The target is a CHAP domain-containing protein from Acidocella.

Target sequence: MAHFDKDKFAEYITAHVSKQRFGEGRCAHYVRMALAAAGMRPVTWPEPARLWGGTLLALGFIPVPAPNYVPQKGDIVVIQPVKAGEAGHIEGYNGKNWVSDFVQDDFWPSHMYAKAKPGFVVYRRAD

Starting nanobody, numbered sequentially along the chain like the target: QVQLVESGGGLVQPGRSLRLSCAASGYDFEYNAMAWYRQAPGKQRELVASIYQGNITLYADSVKGRFTISRDNGKNTVYLQMNSLKPEDTAVYYCNVVGTDYWGQGTQVTVSS

A model of the two together, with the target as the first chain:
Amino acid sequence: MAHFDKDKFAEYITAHVSKQRFGEGRCAHYVRMALAAAGMRPVTWPEPARLWGGTLLALGFIPVPAPNYVPQKGDIVVIQPVKAGEAGHIEGYNGKNWVSDFVQDDFWPSHMYAKAKPGFVVYRRAD
Amino acid sequence: QVQLVESGGGLVQPGRSLRLSCAASGYDFEYNAMAWYRQAPGKQRELVASIYQGNITLYADSVKGRFTISRDNGKNTVYLQMNSLKPEDTAVYYCNVVGTDYWGQGTQVTVSS
């Protein structure tokens, strides 16, 4: 049974962010690479972030209830897009910050997300 | 624009059943988690049940074994089957998109002899 190395996930995703200011719009790619480095290699994965819930479930992550949520290292959030049909967003918690293709200052990856506050699900693996 | 419309509430005797529906539109229903909350007079709104992708469900302790949340992605609808109703289940029931401030208008459930 595969083991999710949460420390390795946190180190990898933080160290391997995009060099472009504000990332390069490829949040799912960066989360996937960090998952792989941490021992979580999906068989298939969708390109848009909004579809990643199924991929995380297949990797043994389970949803974390929204009320009274407290972030833990290794948690992954899938955020639905501001406009229907757009890619959405995926980010991982490194113990201090949410990280995608860049280290985020807030839970929301941009002002547009923070204003719209679209739906999201937090996923956690019990390793 | 997100819209959530609850229906199926009513007045029933203790021990009876009701089925609530929440018709949803204006967002990608399948990829959002959905929840039912309830609010009794003078009390805070409380989580009753939630349903996530893959049919993973969570229930408040007070309703476990009596209530069942389900969803039909083809109809963009979430259901709450409420069996063995008790007077303490009396409340307005609200549908919610998890992680958001999107709520339906609520549907009244009254359990009384």
């Amino acid at each position: 049974m595969a083991h999710f190395d949460k420390d390795k996930f946190a180190e990898y995703i933080t160290a391997h962010v995009s060099k472009q200011r504000f990332g390069e719009g490829r949040c799912a790619h960066y989360v996937r690479m960090a998952l792989a480095a941490a021992g979580m290699r999906p068989v298939t994965w969708p390109e848009p972030a909004r579809l990643w819930g199924g991929t995380l479930l297949a990797l043994g992550f389970i949803p974390v209830p929204a009320p009274n949520y407290v972030p833990q290292k290794g948690d992954i959030v899938v955020i639905q897009p501001v406009k229907a049909g757009e890619a959405g967003h995926i980010e991982g918690y490194n113990g201090k910050n949410w990280v995608s293709d860049f280290v985020q200052d807030d839970f929301w990856p941009s002002h547009m997300y923070a204003k719209a506050k679209p739906g999201f699900v937090v996923y956690r693996r019990a390793d | 624009q997100v819209q959530l419309v609850e229906s199926g509430g009513g007045l029933v005797q203790p021990g009876r059943s009701l089925r609530l529906s929440c018709a949803a539109s204006g967002y990608d229903f399948e990829y959002n988690a959905m929840a039912w909350y309830r609010q009794a007079p003078g009390k805070q709104r409380e989580l009753v049940a939630s349903i996530y992708q893959g049919n993973i469900t969570l229930y408040a302790d007070s309703v476990k074994g009596r209530f069942t949340i389900s969803r039909d992605n083809g109809k963009n609808t979430v259901y709450l089957q409420m069996n063995s109703l008790k007077p303490e289940d009396t409340a307005v029931y609200y549908c919610n998109v998890v992680g958001t401030d999107y709520w339906g208008q609520g549907t009244q459930v009254t359990v009384s002899s």

All structures and outcomes here are computed predictions, untested by experiment.

## Mutant 1

D28F/N32P changes the binder's CDR1, where D28 grazes target R50 and N32 grazes target Q80 and G119. The interface is likely far worse than that of the starting nanobody, which remains the working design. No reliable pose emerges. Losing an acid near arginine could hurt, as could a proline constraining the loop.

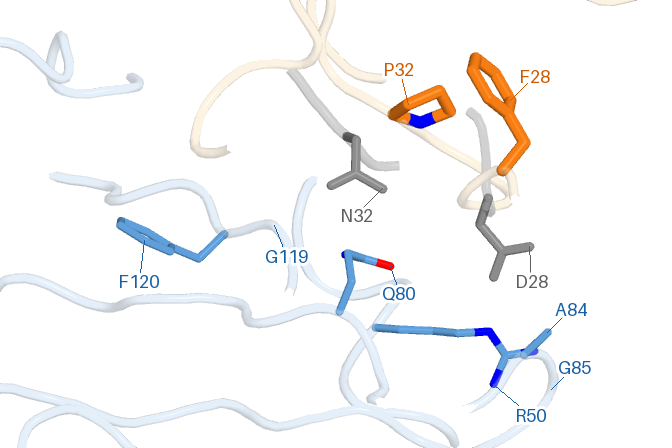
D28F/N32P near target R50, Q80 and G119, with old side chains gray, new ones orange and target residues blue. Throughout, dashed lines are the polar contacts of just the one model drawn; only those that persist from model to model count as bonds in the text.

## Mutant 2

Y31K/Y52L replaces two binder tyrosines. Y31 in CDR1 rests on target L51 and hydrogen-bonds through its backbone to Q80, while Y52 in CDR2 lies against target P63 and V121. The predicted verdict is a loss. The nanobody docks differently, with K31 hardly reaching L51 and L52 moving to target G54 and A58. The rings may help set the orientation.

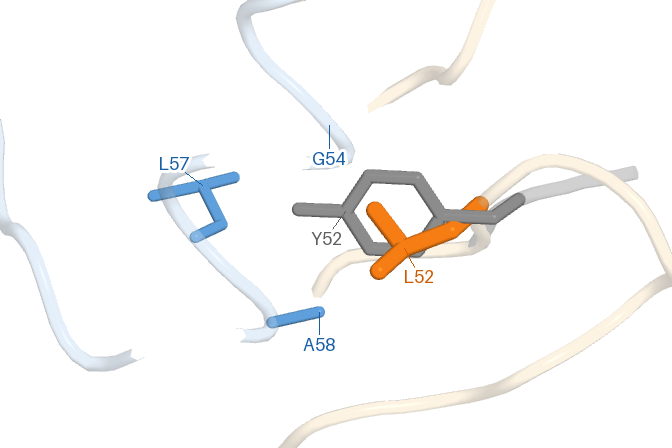
Y52L near target G54, L57 and A58, with the old binder overlaid on the new pose.

## Mutant 3

N32S/Y52D shortens the residue near target Q80 and puts an acid in place of the ring on P63 and V121. For predicted binding, the pair is strongly detrimental. It yields no dependable pose. Aspartate probably suits that nonpolar patch poorly, though the serine may contribute.

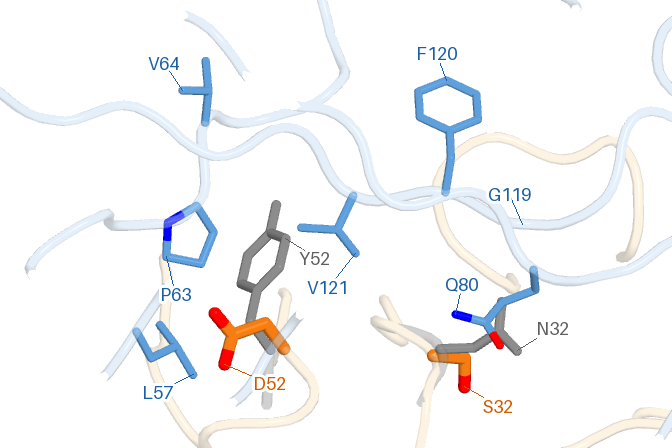
N32S/Y52D overlaid on the earlier pose, near target P63, Q80 and V121.

## Mutant 4

I56M/V98D alters I56 in CDR2, which leans on target P63, and V98 in CDR3, which skims target A66, G119 and F120. Predicted affinity is compromised. M56 keeps the P63 contact, while D98 sits loosely by target P65, A66, P67 and F120. A charge among these nonpolar residues is the likelier cost.

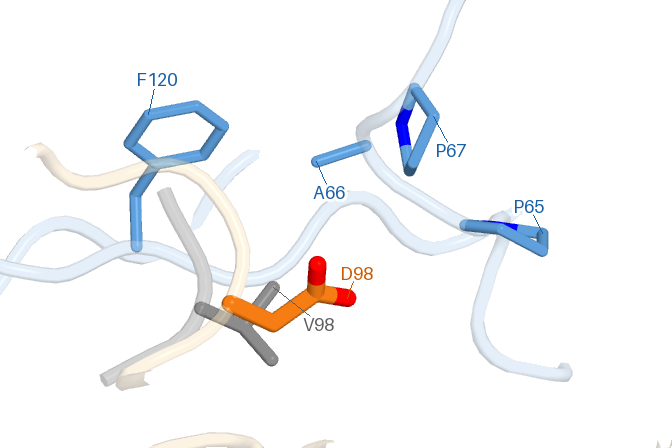
V98D beside target P65, A66, P67 and F120.

## Mutant 5

N32F/Y52V adds a ring near target Q80 and removes the one covering P63 and V121. The interface is likely far worse than the working design's. With no trustworthy pose, the cause is uncertain, but valine may be too small to stand in for Y52.

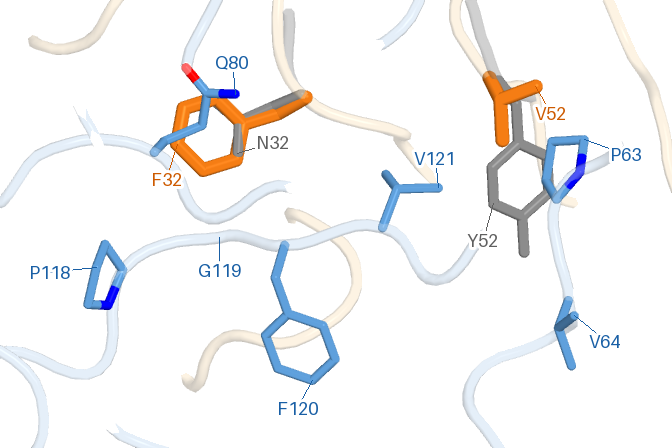
N32F/Y52V overlaid on the earlier pose, near target P63, Q80 and V121.

## Mutant 6

D28E/A33W enlarges two CDR1 residues that only brush the target, D28 at R50 and A33 at V121. The computed verdict is a heavy loss. The complex has no convincing pose. Since glutamate keeps the charge, crowding by tryptophan seems the more probable cause.

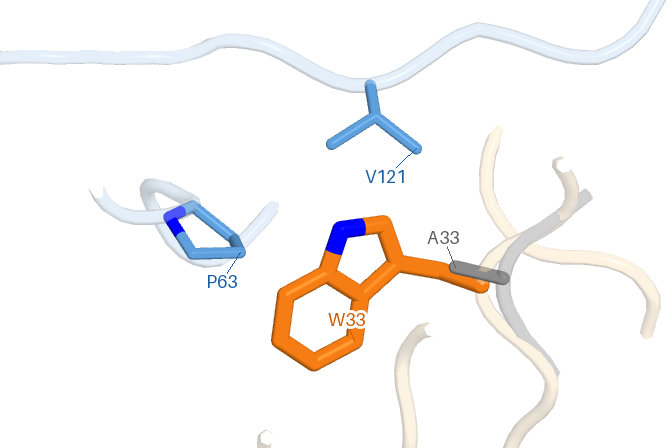
A33W overlaid on the earlier pose, near target P63 and V121.

## Mutant 7

M34F/L58D combines a swap at CDR1's M34, which has no lasting target contact, with one at CDR2's L58, which lies on target P65. For predicted binding, the pair is beneficial, and it becomes the working design.

F34 stays off the target, and D58 only grazes P65. The new contacts are in CDR3, where V98 forms a backbone-to-backbone hydrogen bond with target F120 and Y102 bonds to the backbone of target A116. The swaps may help indirectly by reseating the loops, but neither can be credited alone.

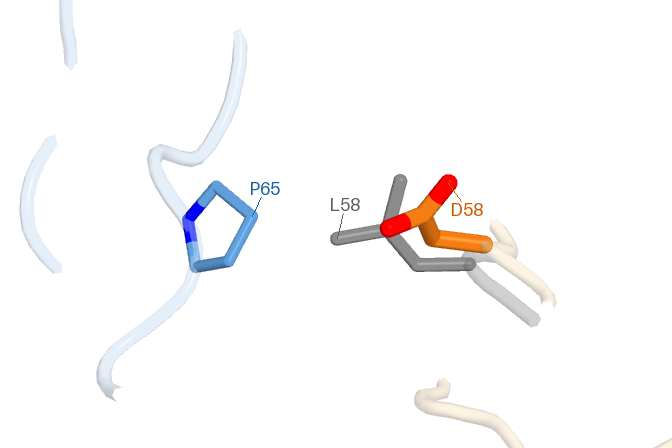
L58D beside target P65.

## Mutant 8

I56Y/T100G changes I56, resting on target L57 and P63, and CDR3's T100, resting on target P118. Predicted affinity is improved, and both swaps join the working design.

Y56 keeps both contacts and adds target I62, plausibly because a broad ring covers more of this hydrophobic surface. G100 only skims target K117 and G119, but may give the loop useful freedom. Binder D58 settles onto P65, while Y102 loses its bond to A116.

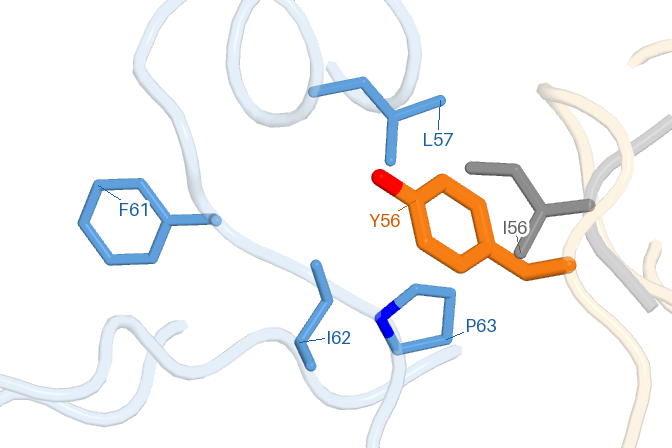
I56Y against target L57, F61, I62 and P63.

## Mutant 9

Y31Q/Y52R puts polar side chains in place of the tyrosines on target L51 and on P63 and V121. The interface is likely far worse than the working design's. No reliable pose is found, consistent with both nonpolar patches needing a ring to cover them.

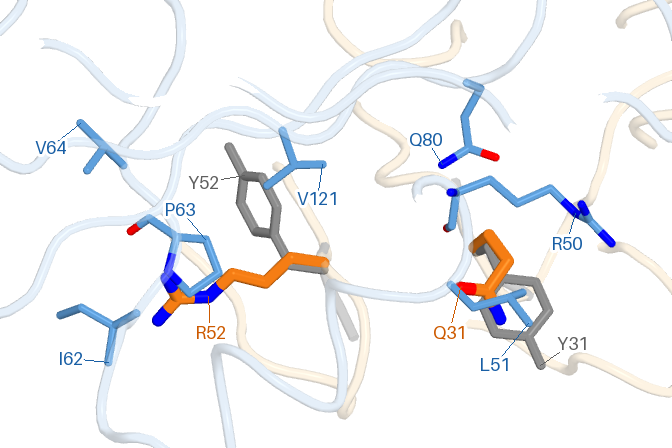
Y31Q/Y52R overlaid on the earlier pose, near target L51, P63 and V121.

## Mutant 10

Y31K/Y52F puts lysine in place of the ring on target L51 and removes just the hydroxyl from the ring on P63 and V121. The predicted verdict is a heavy loss, and the pose is uncertain. Lysine may be unwelcome near target R50, but a role for the missing hydroxyl cannot be excluded.

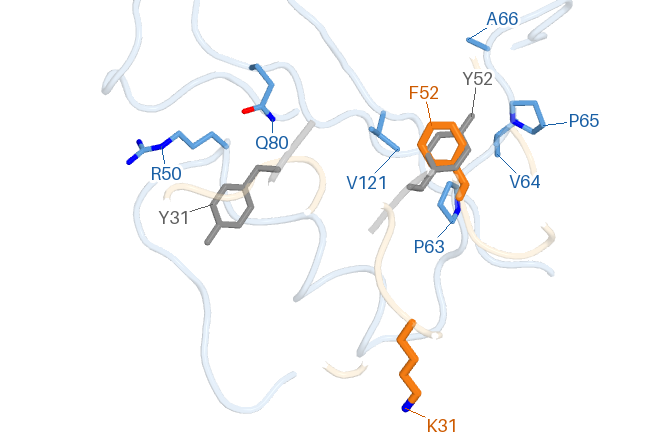
Y31K/Y52F near target R50, P63, Q80 and V121.

## Mutant 11

Y27R/N32S changes CDR1's Y27, which lies on target P81 and A84, and N32, which brushes Q80 and G119. For predicted binding, the pair is detrimental. R27 lands close to target R50, so repulsion is a plausible reason. S32 hardly reaches Q80, and a new hydrogen bond from binder Q53 to the backbone of target G54 does not compensate.

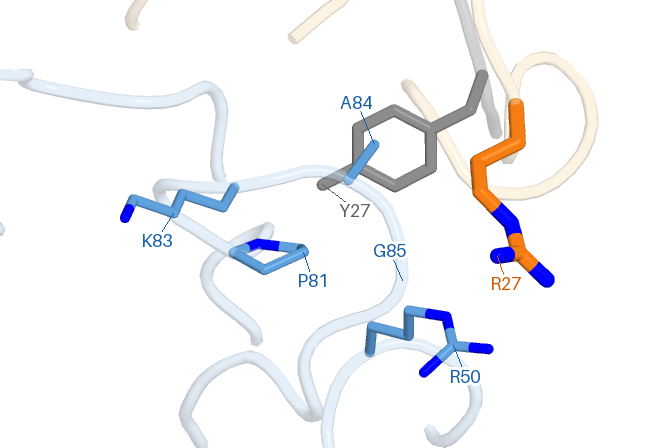
Y27R near target R50, P81 and A84.

## Mutant 12

D28W/Y31W replaces D28, which now forms a salt bridge with target R50, and Y31, which sits on L51. Predicted affinity is severely compromised.

W28 spreads over target P81 through A84, and W31 meets R50 and L51. The pose shifts, bringing binder N32 onto Q80 and V98 onto V121. However, binder L47, Y56 and D58 lose target P67, I62 and P65, respectively. The added bulk seems to pull that side away, and the salt bridge is gone too.

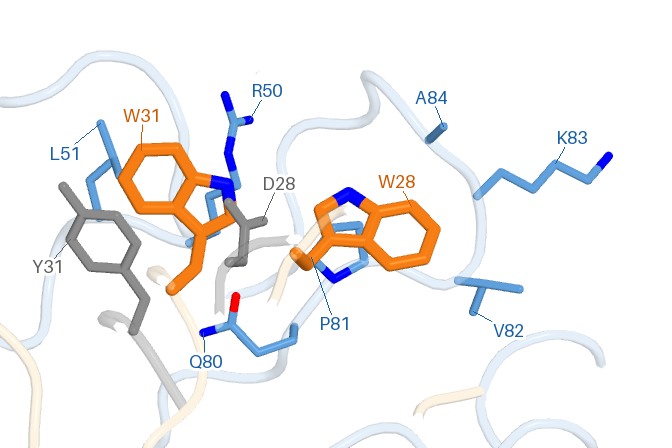
D28W/Y31W near target R50, L51 and P81 through A84.

## Mutant 13

D28S/G99S removes the acid paired with target R50 and adds a side chain to CDR3's G99, which skims target K117 through F120. The interface is likely far worse than the working design's.

S28 hydrogen-bonds to target Q80, and S99 presses on F120. Binder V98 loses its backbone bond to F120, and L47 and D58 lose their proline contacts. Even serine may displace CDR3, although the lost salt bridge could matter as much.

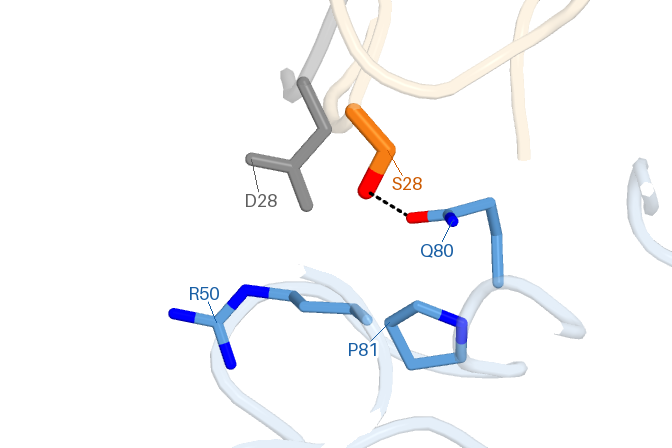
D28S near target R50, Q80 and P81.

## Mutant 14

Y27F/G99K removes the hydroxyl from the ring on target P81 and A84 and lengthens the residue beside K117 through F120. The computed verdict is a heavy loss. F27 has no persistent contact, K99 lies on target A66 and F120, and binder Q53 bonds to the backbone of target G54. The contacts leave the size of the loss unexplained.

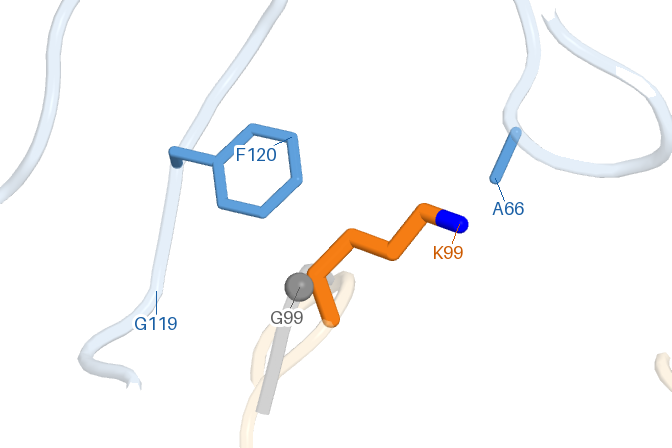
G99K beside target A66, G119 and F120.

## Mutant 15

Y27F/G99L changes the same two positions, this time with an uncharged side chain beside target F120. For predicted binding, it is strongly detrimental. F27 again comes off the target, L99 meets A66 and F120, and binder N32 and Q53 gain contacts with target Q80 and G54. Charge alone therefore seems not to explain the lysine result. Position 99 may need glycine's flexibility, though both mutants share Y27F.

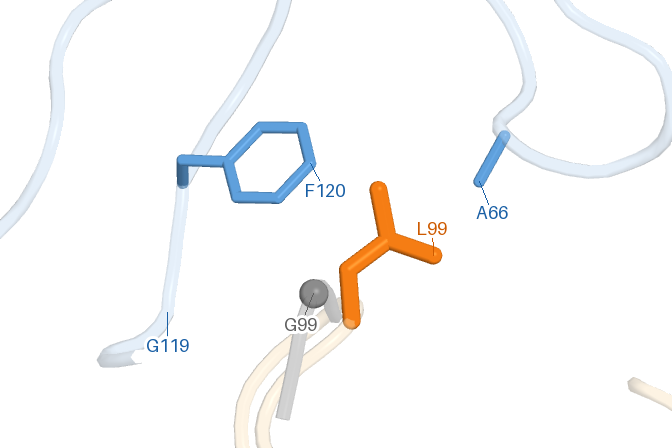
G99L beside target A66, G119 and F120.

## Mutant 16

Y27L/N32Y takes away the ring on target P81 and A84 and places one where N32 grazes Q80 and G119. Predicted affinity is improved, and the pair enters the working design.

L27 makes no lasting contact, Y32 lies against Q80, and binder Y102 gains target P118. The new ring probably fills space that asparagine left open, though it is not tested alone. Position 27's contact looks dispensable, which points further to G99 in the previous two mutants.

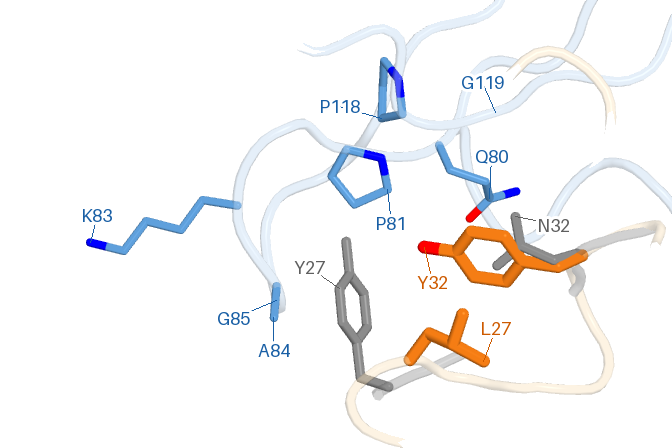
Y27L/N32Y near target Q80, P81 and A84.

## Mutant 17

Y52V/V97I shrinks the residue on target P63 and V121 and enlarges CDR3's V97, which brushes P118 and G119. The interface is likely far worse than the working design's.

Both new residues keep their partners, and binder Q53 bonds to target G54. However, Y56 loses target I62, and binder D101 loses a backbone hydrogen bond with target K117. The tyrosine may support neighbouring contacts in a way valine cannot, or I97 may nudge CDR3.

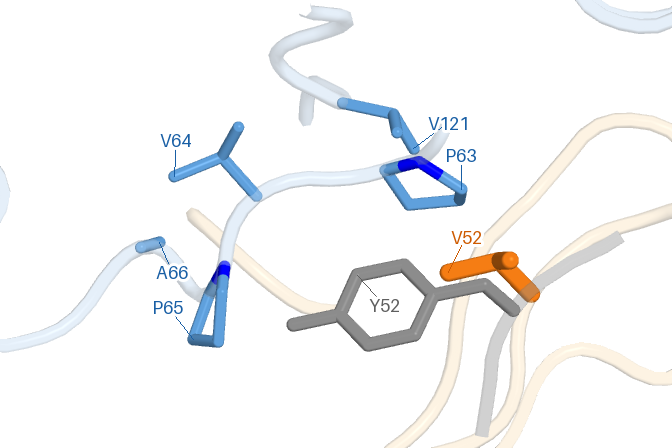
Y52V near target P63 and V121.

## Mutant 18

G99F/G100Y puts rings on two CDR3 glycines that skim target K117 through F120, with G99 also near W108. The predicted verdict is a heavy loss. No credible pose results, suggesting that the loop lacks the room or flexibility to carry them.

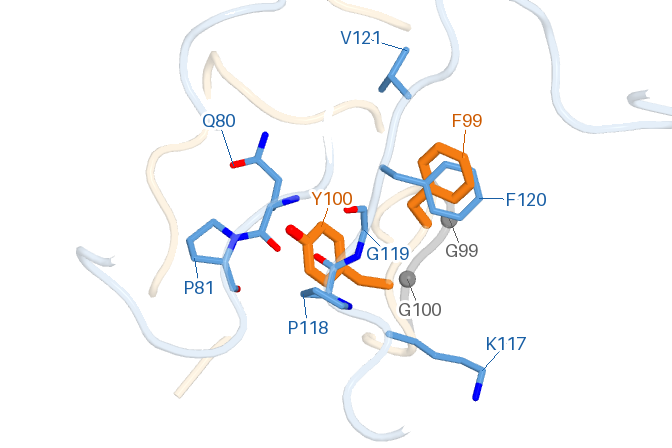
G99F/G100Y overlaid on the earlier pose, near target K117 through V121.

## Mutant 19

G54I/Y102H changes the binder's G54 in CDR2, which grazes target L57, and Y102 in CDR3, which rests on P118. For predicted binding, the pair is strongly detrimental. I54 meets L57 and binder V98 gains V121, but H102 only brushes K117 and P118. Weaker packing on the proline or strain from replacing a loop glycine could be responsible.

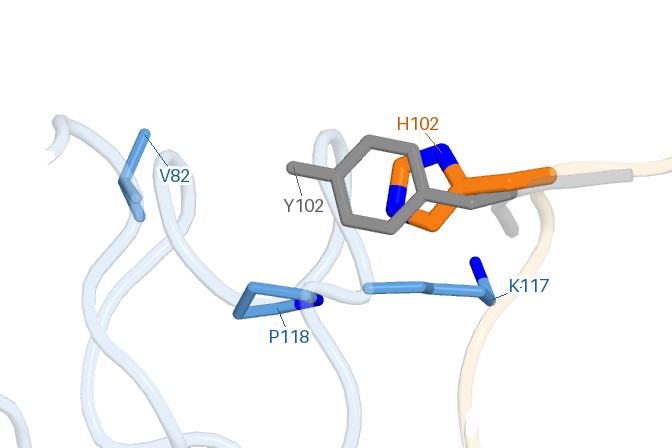
Y102H near target V82, K117 and P118.

## The final design

Mutant 16 is the best overall. It carries Y27L/N32Y/M34F/I56Y/L58D/T100G and is predicted to bind far better than the starting nanobody, with a confidently modelled interface.

Final sequence: QVQLVESGGGLVQPGRSLRLSCAASGLDFEYYAFAWYRQAPGKQRELVASIYQGNYTDYADSVKGRFTISRDNGKNTVYLQMNSLKPEDTAVYYCNVVGGDYWGQGTQVTVSS

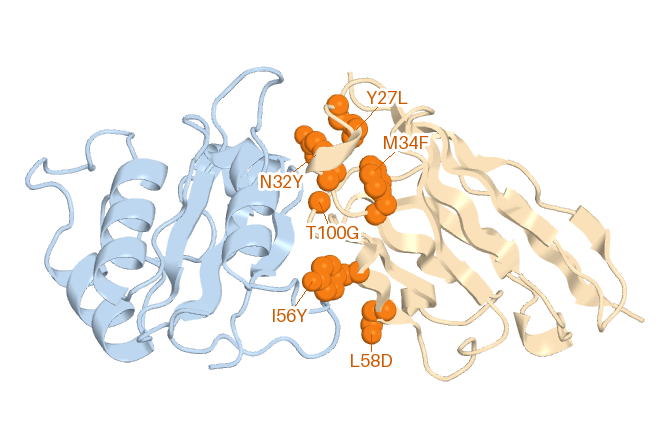
The whole final complex, with the target pale blue, the binder pale orange and side chains changed from the start as orange spheres.

## What the target wants

The predictions favor aromatic side chains on the target's exposed nonpolar surface. Binder Y52 covers P63 and V121, Y56 covers L57, I62 and P63, and Y102 rests on P118. Y31 covers L51 and bonds through its backbone to Q80, against which Y32 also lies. Binder Q53 on L57 and framework L47 on P67 complete the packing.

In CDR3, they favor a close backbone approach, with V98 bonded to target F120, D101 bonded to K117, and glycines at 99 and 100. An acid at binder position 28, near target R50, also looks worth keeping.

The predictions disfavor replacing Y31, Y52 or G99, placing positive charge near target R50, putting an acid at binder position 98, and adding tryptophan to CDR1. Extra local contacts often come with losses elsewhere. Because every mutant pairs two swaps, each single-position preference remains an inference.